# Mutational analysis of a minibinder against a glyoxalase superfamily protein

The target was a glyoxalase/bleomycin resistance protein/dioxygenase superfamily protein.

Target sequence: MKINRSAVSLTVEDVDASAAFFADHLGFRPEMAADGFVSLAHPNAGLNVVFLRRGLEVLPEGFRDQHAAGLILAFTVDDAAAEQDRLRAAGARVTMPLRDEPWGERLFQVTDPNGVVVQFVQWLTTE

Starting binder sequence: GEYEFEIYKDGKPFARMIAPESDEEFKNPEAVVDYVAMIFPVYEVTLDEDDDGEPTVELRRREDQ

Structure prediction before any mutation:
């Protein structure tokens, strides 16, 4: 299977709030927009993030009336501690503070205004 | 530098695609159609032209049955 482009679509209550969070804090940029819909891109995340307002007619019937839940968007970063400090200073909600795991990951989580969880992971190298 | 495509739903203005020049893929209107069709699978998505001959992306409800 060859994959040419990737996106995740998330049904949320307040599209503008999530779009602003991802744009202002995470380096995403709006690429396509309408009332109740924003598609965001990132220069190197390898994944577009799409926010859709609950109830939109363009959504599949089984999705239309549900809020996106049970998802964690995970990205690797060069310096997780620096990113957590920057995000805290910018007012982002850190819902899992920075921790080091025994298998060599350093990670934290933020949560956006709609409850979307984003995890940032730094792989710790011994060398 | 940015690229823009107008997107219509059932013949009415719906959205606008704005991509940076660094995203070479979206310079191709067919790539825009493919992306929009991925997001909105219950709609038929086609490349069309406005009255001035400019390319547009159209979302139309699939014909009944």
């Amino acid at each position: 299977m060859k994959i040419n482009r990737s996106a995740v679509s998330l049904t949320v209550e307040d599209v503008d709030a999530s779009a602003a969070f991802f744009a202002d804090h995470l380096g995403f940029r709006p690429e396509m927009a309408a009332d109740g819909f924003v598609s965001l891109a990132h220069p190197n995340a390898g994944l577009n993030v799409v926010f859709l307002r609950r109830g939109l007619e363009v959504l599949p019937e089984g999705f239309r009336d549900q809020h996106a839940a049970g998802l964690i968007l995970a990205f690797t970063v060069d310096d997780a501690a620096a990113e957590q400090d920057r995000l805290r200073a910018a007012g982002a909600r850190v819902t899992m503070p920075l921790r080091d795991e025994p298998w060599g990951e350093r990670l934290f989580q933020v949560t956006d205004p709609n409850g979307v969880v984003v995890q940032f992971v730094q792989w710790l190298t011994t060398e | 530098g940015e690229y823009e495509f107008e997107i219509y739903k059932d013949g009415k203005p719906f959205a606008r695609m704005i991509a940076p020049e660094s995203d070479e893929e979206f310079k191709n209107p067919e790539a825009v159609v493919d992306y929009v069709a991925m997001i909105f699978p219950v709609y038929e998505v086609t490349l069309d032209e406005d009255d001035d001959g400019e390319p547009t992306v159209e979302l139309r409800r699939r014909e009944d049955q």

All structures were predicted, and every binding outcome was computed from their interfaces rather than measured.

## 1. I18R

The I18R candidate was predicted to bind about as well as the starting design, which remained the baseline. Ile18, on the binder's second strand, formed a backbone-to-backbone hydrogen bond with target Glu31, and Arg18 kept it. Such a bond does not involve the side chain, which probably explains why a charged residue could replace a hydrophobic one with little effect.

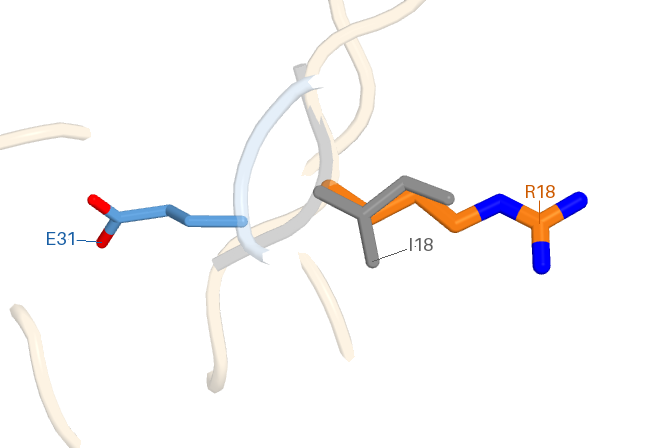
The I18R site with target Glu31, showing the old side chain in gray, the new one in orange and the target in blue. Here and below, any dashes link polar atoms that lie close in one sampled model; the discussion ignores those that don't recur across predictions.

## 2. F14L

With F14L, the binder was predicted to bind worse, and the baseline was kept. Phe14, also on the second strand, had rested against target Ala34 and Val58. The leucine variant could not be placed reliably on the target, so its contacts were unknown. A smaller side chain may have been unable to cover the same nonpolar surface.

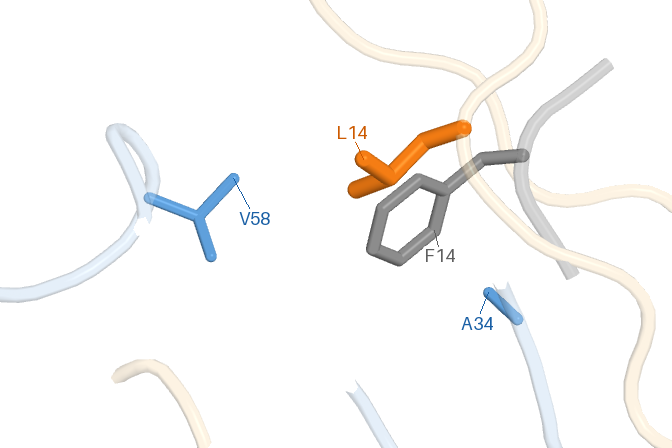
The F14L mutation beside target Ala34 and Val58.

## 3. M17L

M17L was predicted to bind better and became the baseline. On the binder's second strand, Met17 had contacted target Glu31 and Met32, whereas Leu17 contacted only Met32. In the binder's first helix, Tyr35 gained packing and a hydrogen bond with target Glu31 while losing its packing against Asn48, and Met38 reached target Arg5. Leucine is hydrophobic but less flexible than methionine, and it may have helped these neighbors settle against the target.

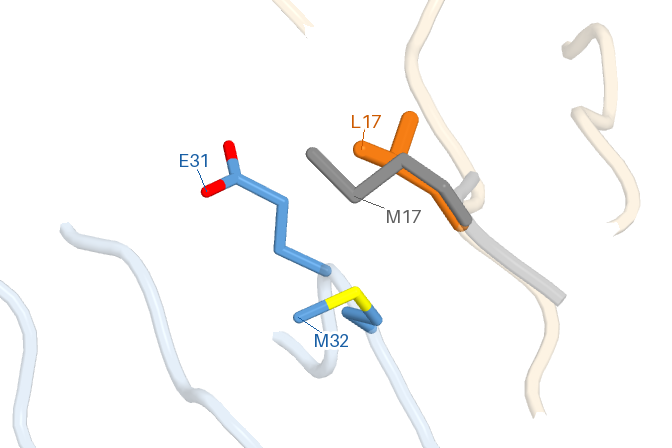
The M17L mutation with target Glu31 and Met32.

## 4. L17Q

Predicted binding was worse for L17Q, which was not retained. Gln17 still touched target Met32, but binder Ile7 lost its contact with that residue and binder Tyr35 lost its interactions with Glu31. Gains elsewhere, including a salt bridge from binder Asp23 to target Arg5, did not compensate. A polar amide was probably a poorer partner than leucine for the nonpolar methionine side chain.

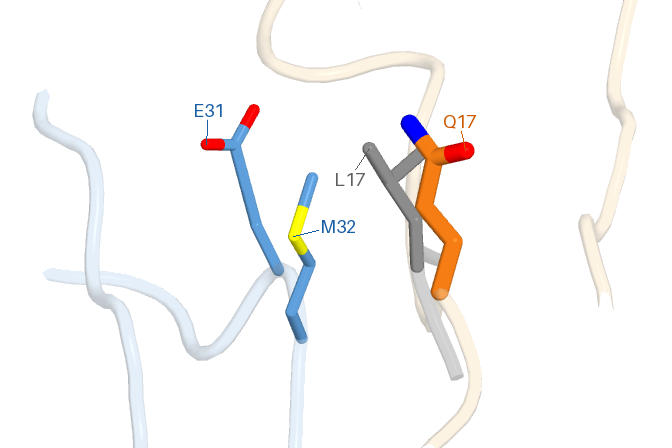
The L17Q mutation with target Glu31 and Met32.

## 5. F14I

The F14I candidate was predicted to bind worse than the baseline and was set aside. Where phenylalanine had spanned target Ala34 and Val58, Ile14 only grazed Ala34, although binder Val42 picked up a contact with Val58. Together with F14L, this suggested that hydrophobicity alone was insufficient at this strand position, which seemed to need the reach or flat face of a ring.

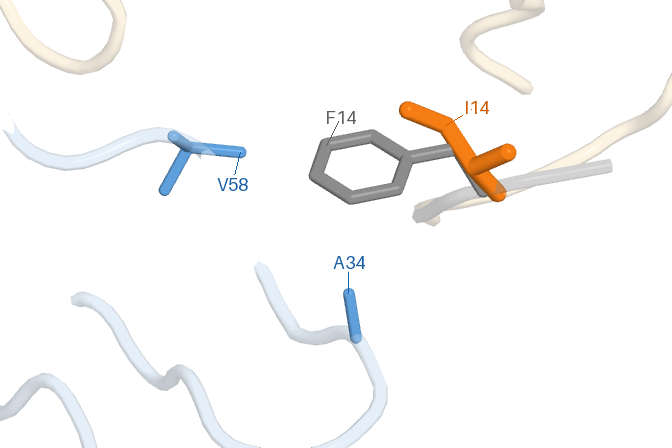
The F14I mutation beside target Ala34 and Val58.

## 6. L17F/M38Y

The double mutation L17F/M38Y was predicted to bind worse, so the baseline stood. Binder Leu17 had lain against target Met32, and Met38, in the first helix, against target Arg5 and Ala7. No dependable binding geometry emerged for the variant. The aromatic rings may have crowded the interface, but the loss could not be assigned to either mutation alone.

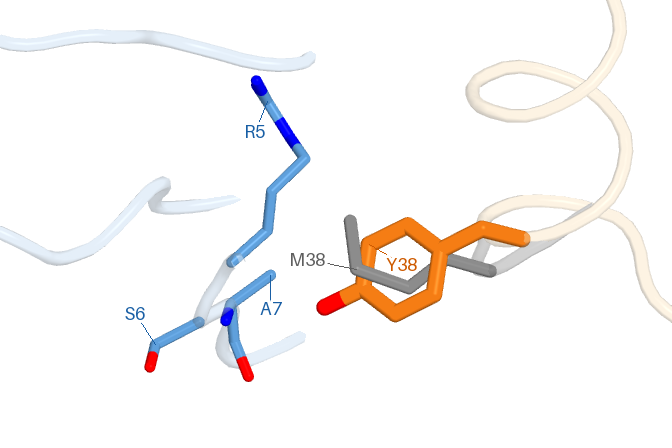
The M38Y mutation of this pair, with target Arg5, Ser6 and Ala7.

## 7. M38E

M38E also was predicted to bind worse and was dropped. Glu38 formed a salt bridge with target Arg5 in place of the packing that methionine had made with Arg5 and Ala7. Exposed salt bridges often contribute little because both charges already interact well with water. The flexible, nonpolar methionine was probably worth more at this helix position than the charge pair.

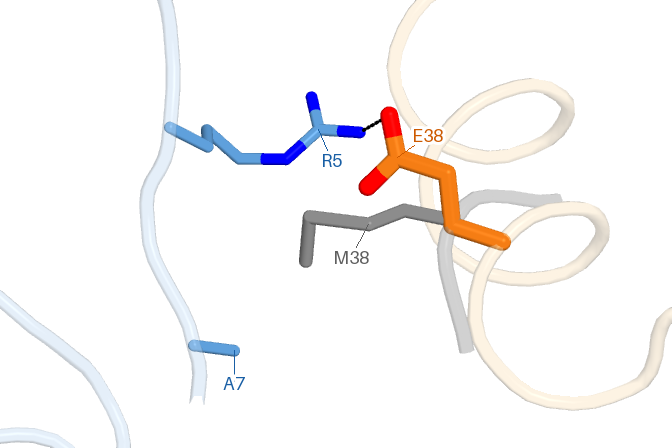
The M38E mutation with target Arg5 and Ala7.

## 8. K9N

The binder carrying K9N was predicted to bind worse, and Lys9 was kept. This first-strand lysine had leaned on target Val58, whereas Asn9 made no consistent contact. Binder Tyr35 also lost target Glu31 and binder Met38 lost Arg5, although binder Asp23 gained a salt bridge to Arg5. Lysine's long hydrocarbon segment can serve as a packing surface, and asparagine was probably too short and polar to replace it.

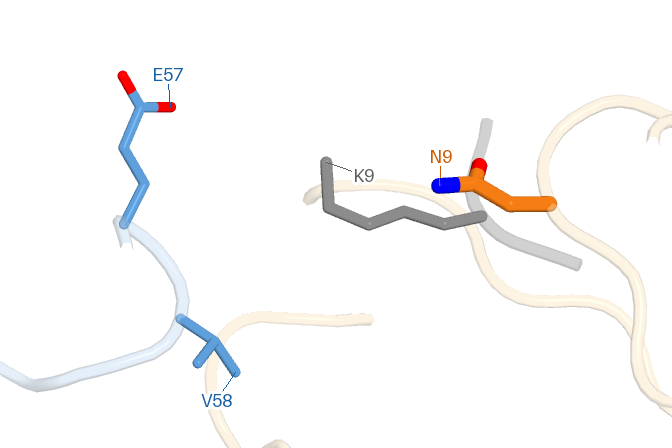
The K9N mutation near target Glu57 and Val58.

## 9. A15G

For A15G, the prediction was worse binding, leaving the baseline unchanged. Binder Ala15 had touched target Ala34 from the second strand, next to Arg16 and its backbone hydrogen bond with target Ala33. The position of the glycine variant on the target was uncertain. Glycine removes the methyl group and frees the backbone, so it may have both cost a contact and loosened the pairing strand.

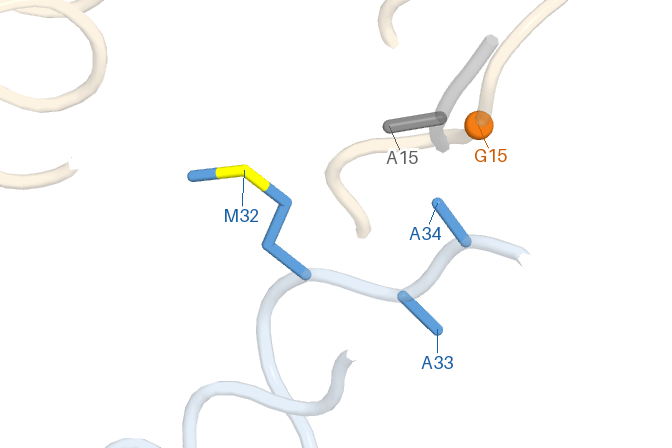
The A15G mutation alongside target Met32, Ala33 and Ala34.

## 10. F14W

F14W was predicted to bind better and was adopted as the baseline. Phe14 had contacted target Ala34 and Val58, while Trp14 kept Ala34 and reached Phe37. Binder Phe40 gained a contact with target Leu52, and binder Tyr35 shifted from target Glu31 to Asn48. Given the results with leucine and isoleucine, a broad aromatic surface appeared to suit this hydrophobic patch, with the larger indole ring covering it best.

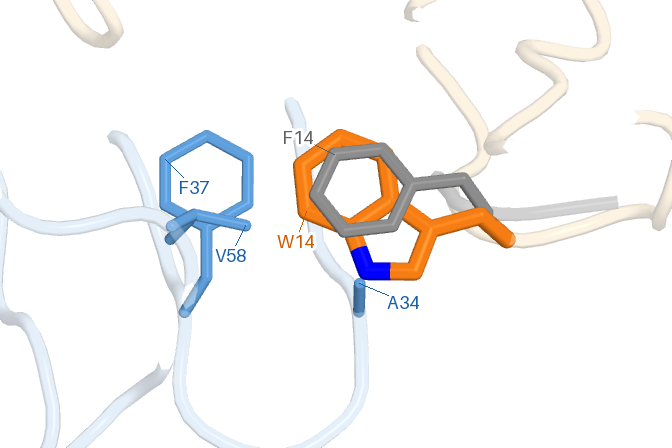
The F14W mutation with target Ala34, Phe37 and Val58.

## 11. I39L

The I39L candidate was predicted to bind better still and replaced the baseline. In the binder's first helix, both Ile39 and Leu39 sat against target Phe37 and Val50, so the contacts did not explain the gain. Leucine generally favors helices more than β-branched isoleucine does, and its shape may also have fitted this nonpolar surface more closely.

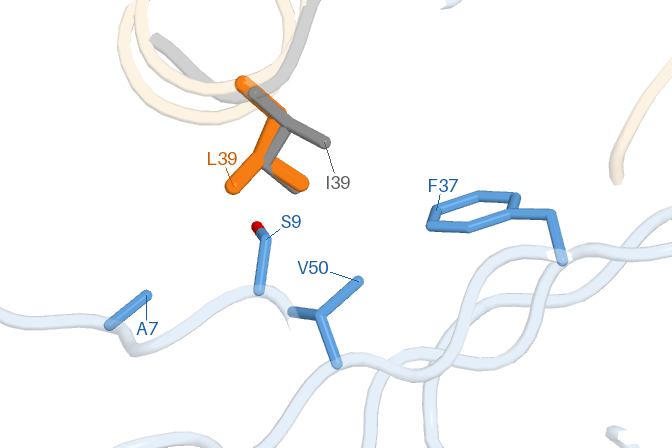
The I39L mutation with target Ala7, Ser9, Phe37 and Val50.

## 12. E21A/V42L

Combined, E21A/V42L were predicted to bind better, and both mutations were carried forward. Both lay in binder loops, and position 21 had no persistent target contact as either glutamate or alanine. Val42 had only brushed target Val58 and Pro60, whereas the longer Leu42 rested against the nonpolar ring of Pro60. Binder Tyr35 regained its interactions with target Glu31 and gave up packing against Asn48. The firmer proline contact was a plausible cause, but neither mutation was tested alone.

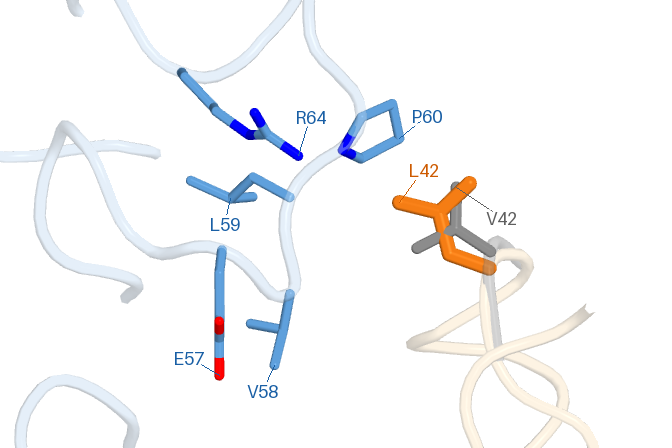
The V42L mutation of this pair, with target Glu57, Val58, Leu59, Pro60 and Arg64.

## 13. F26Y

F26Y was predicted to bind worse and was not kept. Phe26, in a binder loop, had lain against target Glu31. Tyr26 contacted both Arg5 and Glu31 of the target and hydrogen-bonded to each, but binder Leu17 and Tyr35 lost their contacts with Glu31. The new hydroxyl may have competed with Tyr35 for that glutamate, so that its hydrogen bonds came at the expense of existing interactions.

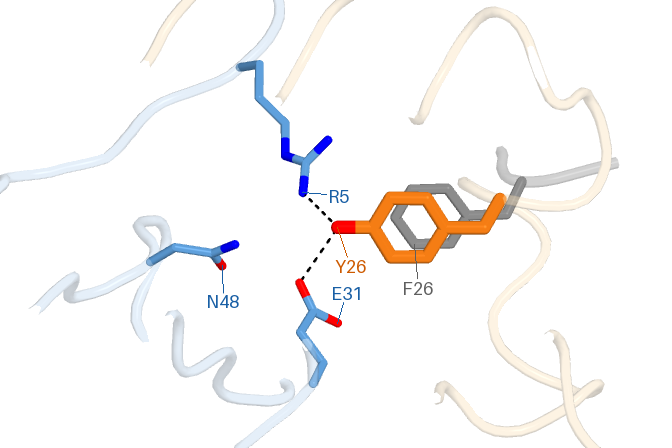
The F26Y mutation with target Arg5, Glu31 and Asn48.

## 14. P55A

Predicted binding was essentially unchanged by P55A, and the baseline retained proline. Position 55 lay on the binder's fourth strand, where neither residue made a lasting contact with the target. The neutral result was consistent with a site outside the interface.

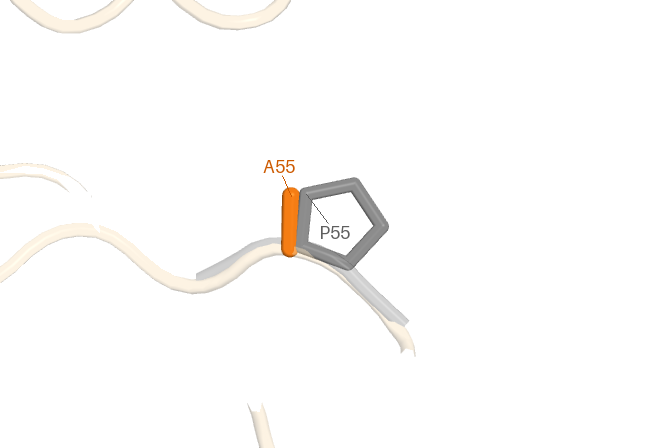
The P55A mutation, with no target residue close enough to be drawn.

## 15. V36A

With V36A, the binder was predicted to bind better, and this candidate became the baseline. Val36, in the first helix, had pressed against target Met32, which Ala36 touched only lightly. Binder Phe40 also lost its contact with target Leu52, so added contacts could not account for the gain. Alanine's strong helix preference, or relief of crowding near Met32, may have been responsible.

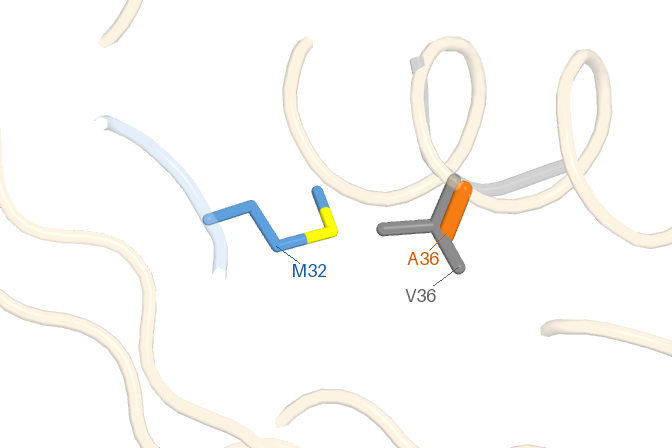
The V36A mutation next to target Met32.

## 16. A19V

The A19V candidate was predicted to bind far worse and was discarded. At this position on the binder's second strand, alanine and valine alike made only marginal contact with target Glu31. The salt bridge between binder Asp23 and target Arg29 disappeared, but that alone hardly explained so large a drop. The bulkier valine may have disturbed the binder's own packing and displaced the following loop.

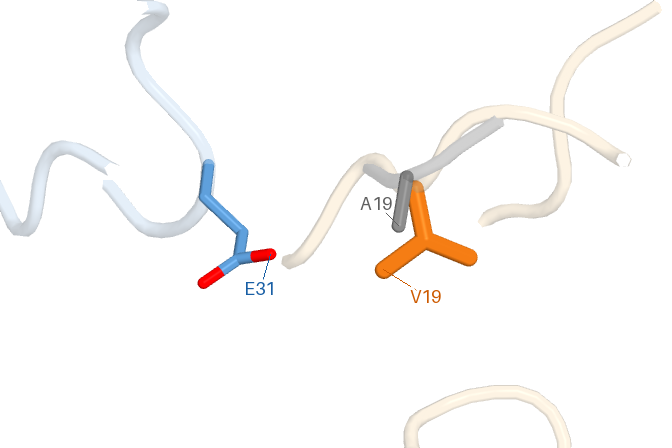
The A19V mutation near target Glu31.

## Final design and interface requirements

The best design was the baseline from candidate 15, carrying F14W/M17L/E21A/V36A/I39L/V42L. It was predicted to bind far better than the starting design, and its interface was modelled with confidence.

Final binder sequence: GEYEFEIYKDGKPWARLIAPASDEEFKNPEAVVDYAAMLFPLYEVTLDEDDDGEPTVELRRREDQ

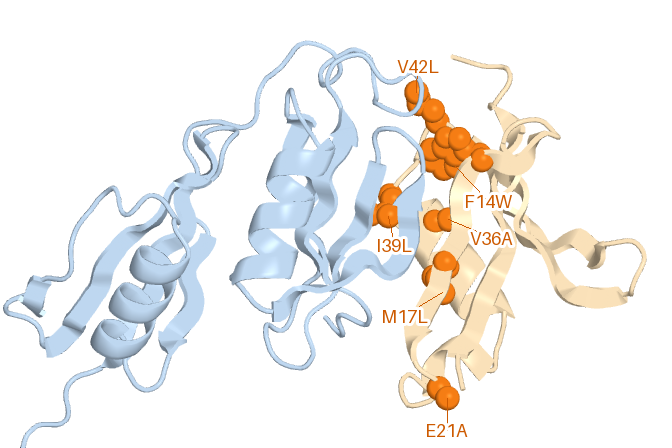
The final complex, with the target in pale blue, the binder in pale orange and the side chains that differ from the start as orange spheres.

The predictions favored a binder that paired a strand with the target and surrounded it with well-fitted hydrophobic side chains. In the final model, the backbones of binder Arg16 and Ile18 bonded to target Ala33 and Glu31. Binder Trp14, Leu39 and Phe40 converged on target Phe37, while Lys9, Trp14, Phe40 and Tyr43 covered Val58, and Leu42 met Pro60. Binder Tyr35 hydrogen-bonded to target Glu31, Ser39 and Asn48, and binder Lys9, Asp23 and Glu25 formed salt bridges with target Glu57, Arg29 and Arg5, respectively.

On the binder, the predictions favored a large aromatic residue at position 14, leucine at 17 and 39, and alanine at 15, 19 and 36. They also favored the long side chains of Lys9 and Met38, and supported Leu42 in combination with Ala21. Positions 18 and 55 tolerated the substitutions tried. They disfavored smaller aliphatic residues at 14, glycine at 15, valine at 19 and the paired aromatics at 17 and 38. Added polarity at 17, 26 or 38 was also predicted to weaken binding, even where it created a hydrogen bond or salt bridge.